Design of a minibinder against bacterial holo-[acyl-carrier-protein] synthase

The starting design is a 63-residue minibinder that lays two helices against bacterial holo-[acyl-carrier-protein] synthase. Every structure and every shift in binding described here is computed, and none comes from experiment.

Target sequence: MYIGIDIIEIKRIERLFSSNEGFLRKIYTEKEVEYCNQKKNKYQHFAARFATKEAVFKALGTGWIGAMKWTDIELLNDEMGKPYLNLYGSVKELANKKNINNISVSVSHCRDYAIAQVLLVPGSM

Starting design: MKKYKNMTEKEKEELLDSFIDEAMEEMKQYSKENPDKNPGEKFGEIILNGFDRFIKFSKELDQ

Predicted structure:
């Protein structure tokens, strides 16, 4: 079982948006951008997604390797509002190599910070 | 160098990429210097600091 946790200052994300919208395409999937832009407090939702991606990289323990992208890690919400993760590309390939077949994510925030925790659970062989 | 606000979207993206590349090199160096540590623990700080440098540079170009 692999665990990652990350906390991020929401204002750091807000400053990025004030400077350059181009980073959106590098960090977030189109579905993530669409979801966050619908929210009144959009920066906390963008910050939570950034923290989630960083938590996944911590849980994998390899850092950034190969052709990995932030968009290989996608945090979405189901109809009940429950967060879930999709993995793509090189990140998915690494998770498969580690036999990860279950992913749990939890996200929370206060006024100034967003936090994400991720569990990557190997399956029975 | 032209003002940031006058750059095309491609030029702005290439500029951002240069700061990301610099951060990725810093991450590689960190990993070499700390082979017994989880490299993911430092990556968030390194990349966010790279974005901060990009923001500062872009504002200076427009002054």
């Amino acid at each position: 079982m692999y665990i990652g946790i990350d906390i991020i200052e929401i204002k750091r994300i807000e400053r990025l948006f004030s400077s350059n919208e181009g980073f959106l395409r590098k960090i977030y999937t189109e579905k993530e951008v669409e979801y966050c832009n619908q929210k009144k407090n959009k920066y906390q939702h963008f910050a939570a997604r950034f923290a989630t991606k960083e938590a996944v990289f911590k849980a994998l323990g390899t850092g950034w390797i190969g052709a990995m992208k932030w968009t290989d890690i996608e945090l979405l919400n189901d109809e009940m509002g429950k967060p879930y993760l999709n993995l793509y590309g090189s990140v998915k390939e690494l998770a498969n190599k580690k036999n990860i077949n279950n992913i749990s994510v939890s996200v929370s925030h206060c006024r100034d910070y967003a936090i994400a925790q991720v569990l990557l659970v190997p399956g029975s062989m | 160098m032209k003002k940031y606000k006058n750059m095309t979207e491609k030029e702005k993206e290439e500029l951002l990429d240069s700061f990301i590349d610099e951060a990725m090199e810093e991450m590689k160096q960190y990993s070499k210097e700390n082979p017994d540590k989880n490299p993911g623990e430092k990556f968030g700080e390194i990349i966010l600091n790279g974005f901060d440098r990009f923001i500062k540079f872009s504002k200076e170009l427009d002054q």

On binder helix 1, E13 and D17 form salt bridges with the target's basic R25/K26 patch. Binder L16 and I20 also rest against target K26, and M24 meets target W64. On helix 2, F43 and I47 lie against target W70, and the backbone of G44 hydrogen-bonds to target E54. Farther along, binder L48 and F51 cover a largely hydrophobic surface around target F50, while N49 and D52 engage target R12. Each step alters the baseline, the best design so far, and residues belong to the binder unless marked as the target's.

Step 1. I20→V, L48→R and K59→R together rank far lower than the starting design. The variant cannot be placed reliably on the target, so only the old contacts offer clues. L48 sits against target I8, R12 and F50, where an arginine would bring charge into a greasy site beside another arginine. That is a plausible cause, though the three changes are not separated. None is kept.

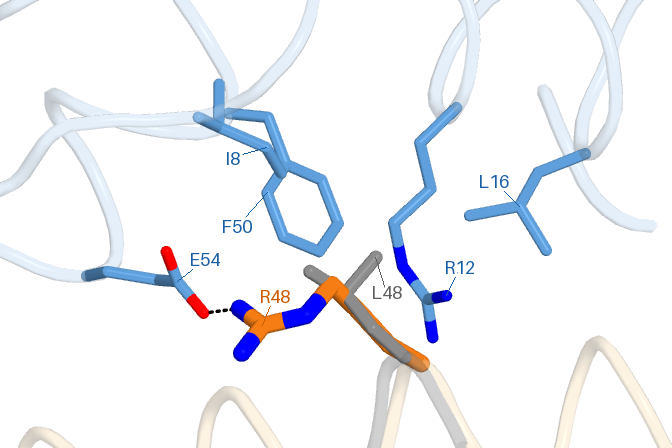
L48→R with target I8, R12, L16, F50 and E54, showing the old side chain in gray, the new one in orange and target residues in blue. Each close-up shows one of several predicted models, with close polar atoms joined by dashes; the text goes by what most predictions agree on, which may be fewer bonds.

Step 2. With I20→V alone, predicted binding is far stronger. Valine still rests on target K26, but the contacts around it shift: M27 gains target W64 and W70, and L16 gains target G22. Y4 loses its hydrogen bond to target N20, E13 its salt bridge to target K26, and P39 its contact with target G61. The shorter side chain may let helix 1 settle closer to the tryptophans. This becomes the baseline, and it points to the other two changes as the trouble in step 1.

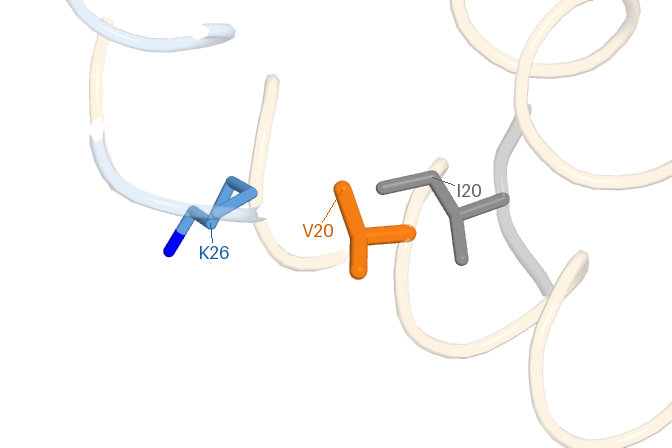
I20→V beside target K26.

Step 3. K28→A is predicted to be harmless. The lysine, on helix 1, lies against target W64, which alanine only grazes. That contact appears to contribute little, and the baseline stays.

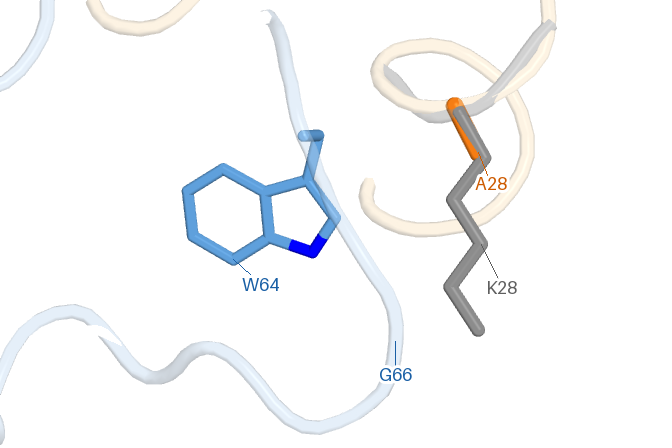
K28→A with target W64 and G66.

Step 4. E9→D, E45→K and D52→E score level with the baseline. Position 9 stays clear of the target, and position 45 gives up a faint contact with target R12. The longer glutamate at 52 keeps the salt bridge to target R12, adds one to target R15 and touches target L16. These additions bring no net gain, perhaps because ion pairs near the surface compete with water. The set is not adopted.

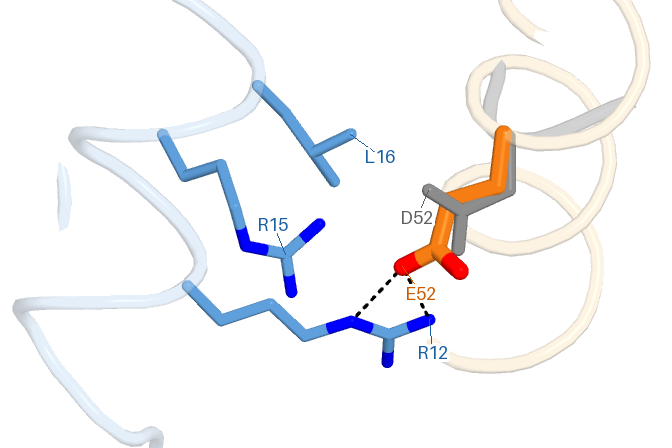
D52→E with target R12, R15 and L16.

Step 5. L16→Y, K28→R and N49→D score far below the baseline. Tyrosine keeps the leucine's contacts with target G22 and F23 but trades target K26 for N20. R28 still lies on target W64, and D49 turns a hydrogen bond with target R12 into a salt bridge. Meanwhile L48 and F51 lose target F17, and I55 loses target F23. The bulky tyrosine may disturb this hydrophobic cluster, although its effect is not isolated. All three are dropped.

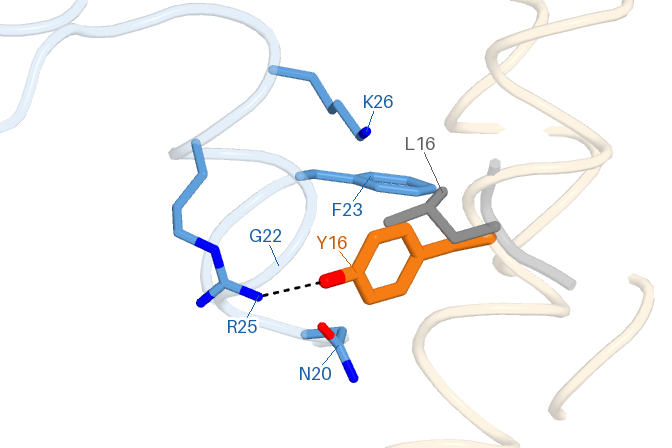
L16→Y among target N20, G22, F23, R25 and K26.

Step 6. G44→I is predicted to be very harmful. In the baseline, this glycine brings the backbone of helix 2 close enough to hydrogen-bond with target E54. With isoleucine, no trustworthy binding arrangement emerges. There is probably no room for a branched side chain at such a close approach, and glycine stays.

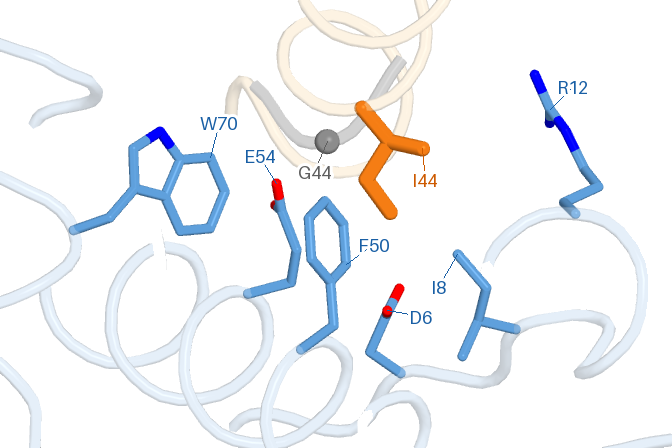
G44→I with target D6, I8, R12, F50, E54 and W70.

Step 7. S18→R leaves predicted binding about the same. Neither side chain makes lasting contact with the target from this helix 1 position, so the arginine is presumably accommodated in solvent. The baseline keeps serine.

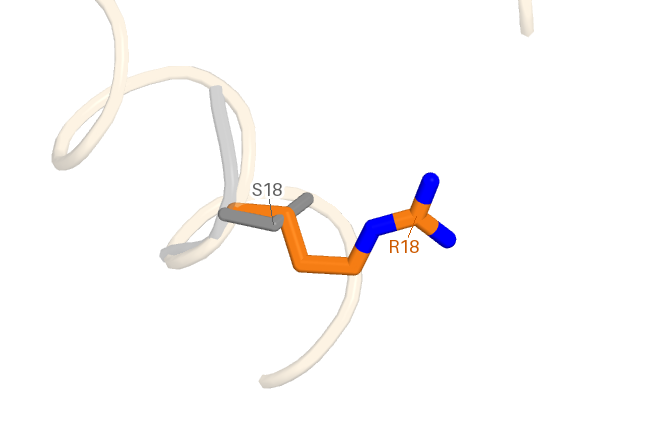
S18→R, with no target residue near enough to draw.

Step 8. E9→D on its own ranks alongside the baseline. The change shortens an acidic side chain early in helix 1, which is off the interface both before and after. It is not carried forward.

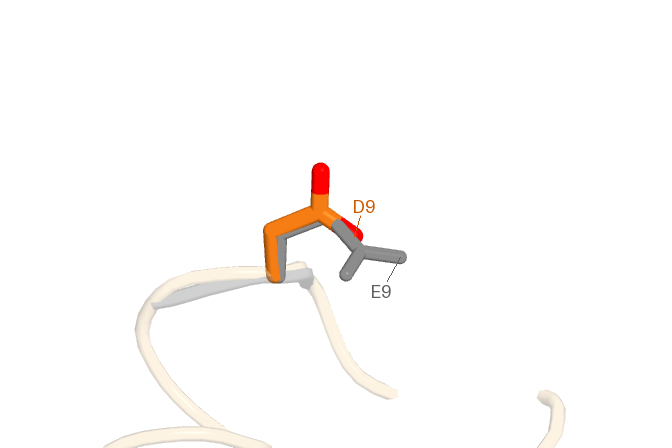
E9→D, with no target residue in drawing range.

Step 9. G40→N, E41→P and F43→E make predicted binding much weaker. F43 fits among target F57, G63, W64 and W70, whereas glutamate keeps only target W64 and sits near the like charge of target E54. Proline loosens position 41's contact with target K58, N40 only skims that lysine, and N38 loses its hydrogen bond to the lysine's backbone. New links from K28 to target G66 and from E45 to target R12 do not compensate. Charge repulsion and a distorted start to helix 2 are both possible causes. The baseline stands.

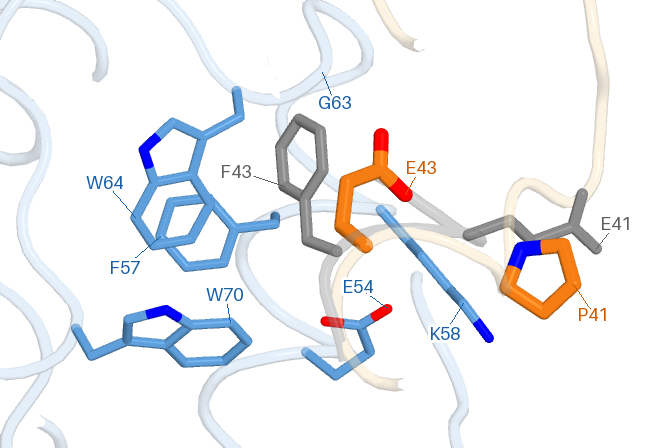
F43→E and E41→P with target E54, F57, K58, G63, W64 and W70.

Step 10. E45→R ranks lower than the baseline. The glutamate only brushes target R12, and the arginine finds no stable partner, so the contacts do not explain the loss. Positive charge near target R12 could be unwelcome, but lysine here is tolerated alongside the other changes of step 4, so charge alone is an incomplete explanation. E45 remains.

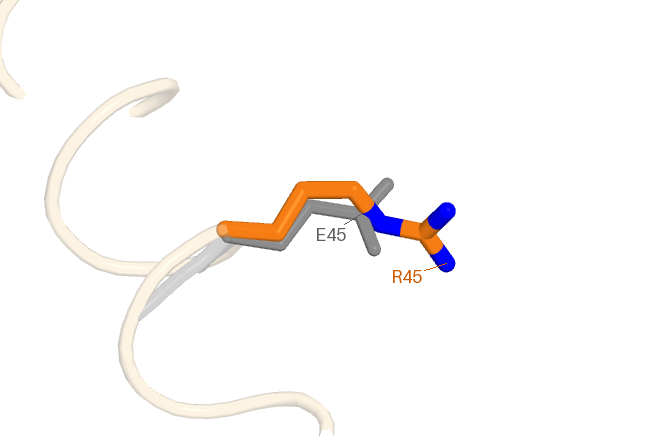
E45→R, with no target residue close enough to show.

Step 11. I55→V is predicted to be harmless. Near the end of helix 2, valine reaches target F23 just as isoleucine does, suggesting that the extra carbon is dispensable. With nothing gained, the baseline keeps I55.

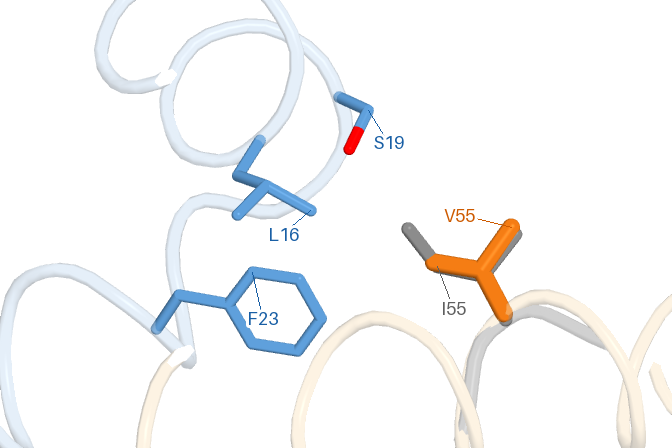
I55→V with target L16, S19 and F23.

Step 12. E41→Q scores about even with the baseline. The glutamate lies along target K58, while glutamine instead hydrogen-bonds to the backbone of target I7. The G40 backbone gains a hydrogen bond to target K58, but N38 lets go of that residue and P39 loses target G63. The gains and losses seem to cancel, and the change is set aside.

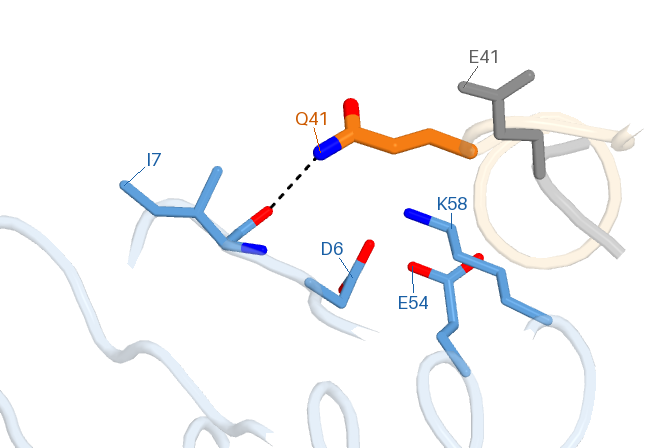
E41→Q with target D6, I7, E54 and K58.

Step 13. F43→Q, F54→A and I55→T are together predicted to be very harmful. Glutamine keeps the phenylalanine's neighbours and adds hydrogen bonds to target E54 and the backbone of target W64. A54 still meets target F23, with a much smaller side chain, and T55 hardly reaches it. Helix 1 contacts also shift, with V20 leaving target K26 for W64. Thinner hydrophobic cover on target F23, or the cost of burying an amide at 43, could be responsible. None of the changes is retained.

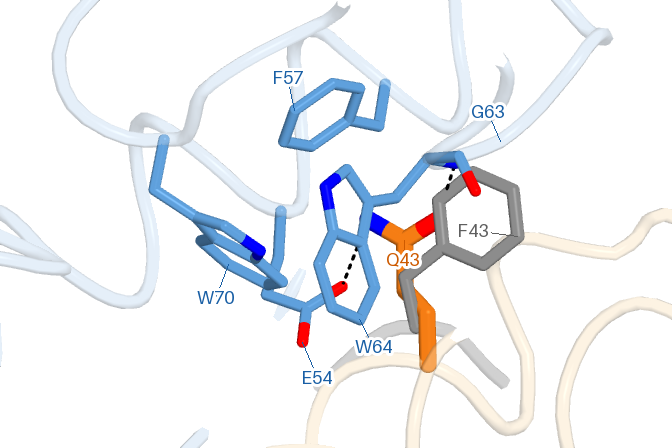
F43→Q with target E54, F57, G63, W64 and W70.

Step 14. M24→Q, K28→A and K56→A score above the baseline. Glutamine lies on target W64 as methionine does, A28 largely withdraws from that ring, and position 56 is off the interface either way. P39 regains target G61, while S31 loses its contacts with target G63 and W64. K28→A alone is neutral in step 3, so the gain probably needs one or both of the others, but the contacts do not say which. All three enter the new baseline.

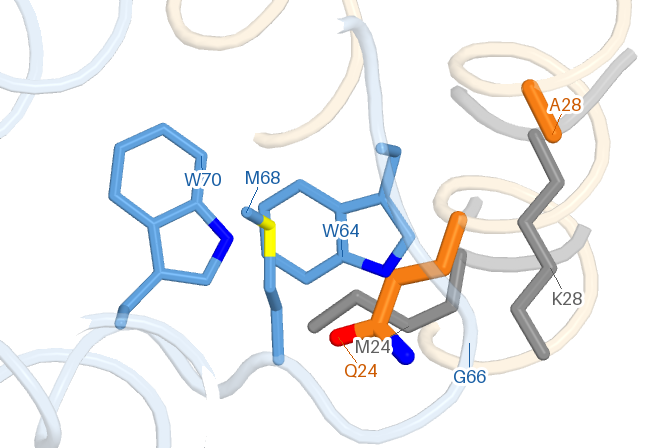
M24→Q and K28→A with target W64, G66, M68 and W70.

Step 15. With D17→R, predicted binding is far weaker. The salt bridge to target K26 disappears, and the binder adopts a different pose in which the arginine lies against target I7. Reversing the charge opposite a basic patch likely removes an anchor that positions helix 1. The aspartate stays.

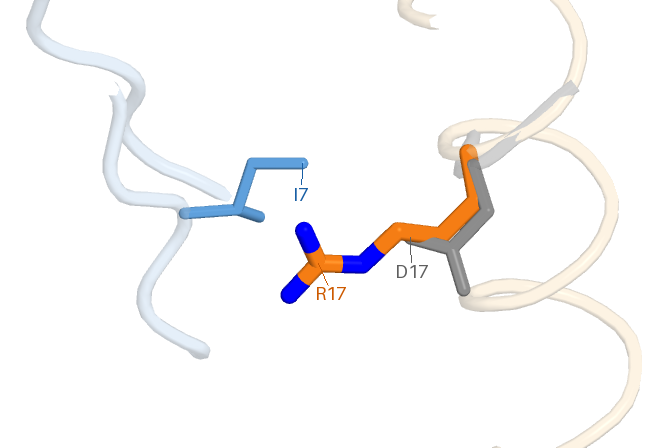
D17→R near target I7, with the old binder superimposed on the new pose.

Step 16. L16→Y, M27→V and E45→Q rank far lower than the baseline. The modelled complex is too uncertain to give new contacts. In the baseline, L16 fits against target G22, F23 and K26, M27 spans target W64 and W70, and E45 is marginal. Tyrosine may be too large, as suspected in step 5, and valine may be too short to replace methionine, but neither is tested alone. The set is discarded.

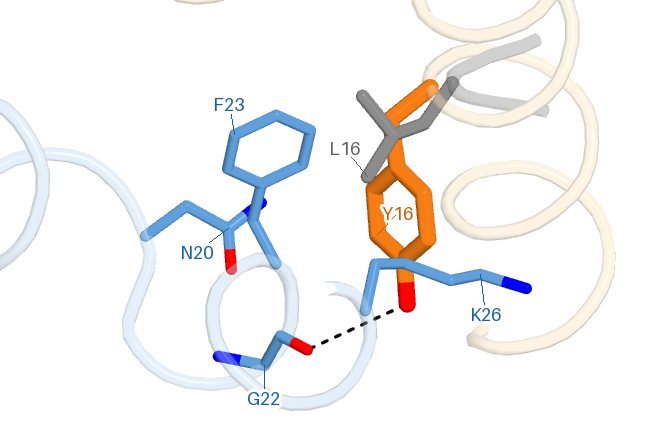
L16→Y with target N20, G22, F23 and K26.

Step 17. I55→L makes no clear difference to predicted binding. Leucine holds the contact with target F23 and adds one to target S19. Together with step 11, this suggests that the site accepts several aliphatic shapes. The baseline is unchanged.

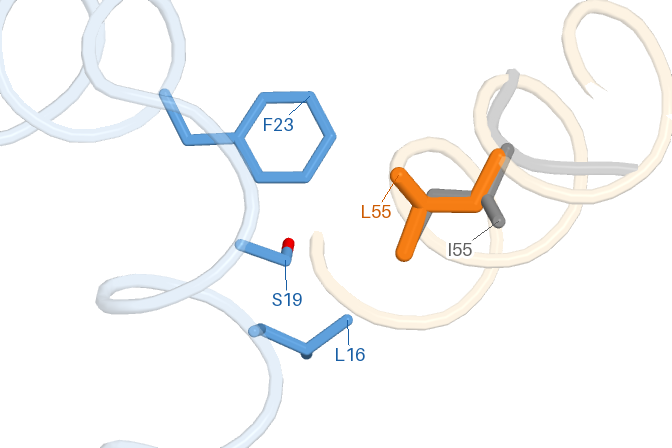
I55→L with target L16, S19 and F23.

Step 18. F43→Y ranks level with the baseline. The ring stays against target F57, W64 and W70, and tyrosine adds hydrogen bonds to the backbone of target T62 and W64. These may only repay the cost of taking the hydroxyl out of water. Tyrosine is not adopted.

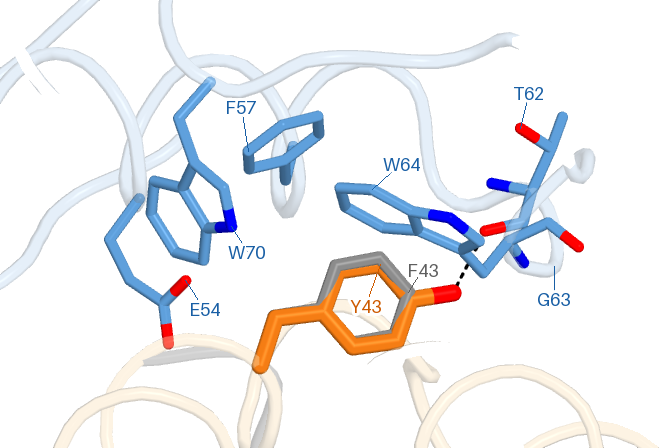
F43→Y with target E54, F57, T62, G63, W64 and W70.

Step 19. F43→A is predicted to be helpful. Alanine still touches target F57 and W70 but releases target G63 and W64. Helix 1 now engages target W64 more fully: V20 and A23 rest against it, and Q24 hydrogen-bonds to its backbone. In exchange, M27 loses target W70 and N38 stops packing against target K58. Removing the ring seems to give target W64 room to settle against helix 1. The change joins the baseline.

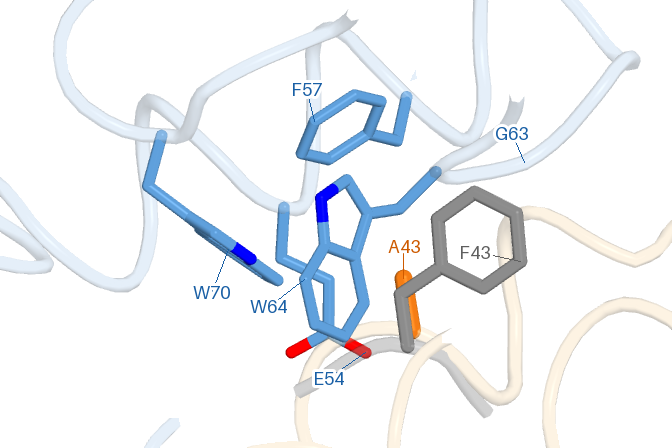
F43→A with target E54, F57, G63, W64 and W70.

The best design overall is that of step 19, carrying I20→V, M24→Q, K28→A, F43→A and K56→A. It ranks far higher than the start, and its interface is predicted with confidence.

Final design: MKKYKNMTEKEKEELLDSFVDEAQEEMAQYSKENPDKNPGEKAGEIILNGFDRFIAFSKELDQ

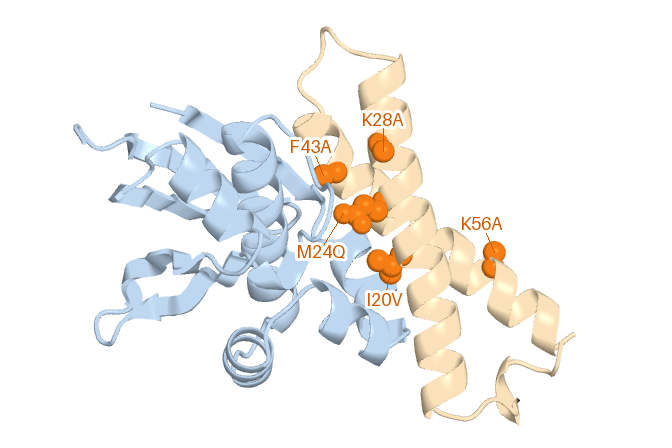
The whole final complex, with the target in pale blue, the binder in pale orange and side chains that differ from the start as orange spheres.

The predictions favor a binder that gathers around target W64 without crowding it. V20, A23, Q24, M27 and I47 all meet that tryptophan, Q24 hydrogen-bonds to the backbone of its loop, and A43 lies on target F57 and W70. Both changes that help on their own, at 20 and 43, make a hydrophobic side chain smaller. Position 43 also accepts an aromatic ring, while glutamate and glutamine there appear only in combinations that rank far lower. At 44, glycine is favored for its close approach to target E54.

The predictions also favor hydrophobic cover over target F17, F23 and F50, supplied by binder L16, L48, F51, F54 and I55, with valine or leucine serving about as well at 55. Around these patches, acidic side chains complement the target's basic ones: E13 and D17 face target R25 and K26, and D52 faces target R12 and R15. Extra hydrogen bonds or salt bridges do not reliably strengthen predicted binding, and the changes tried off the interface at 9 and 18 do little.

The clearest things to avoid are a positive charge at 17 and bulk at 44, followed by arginine at 45. On the weaker evidence of combined changes, the predictions also disfavor tyrosine at 16, arginine at 48, proline at 41, valine at 27, and trimming 54 while making 55 polar.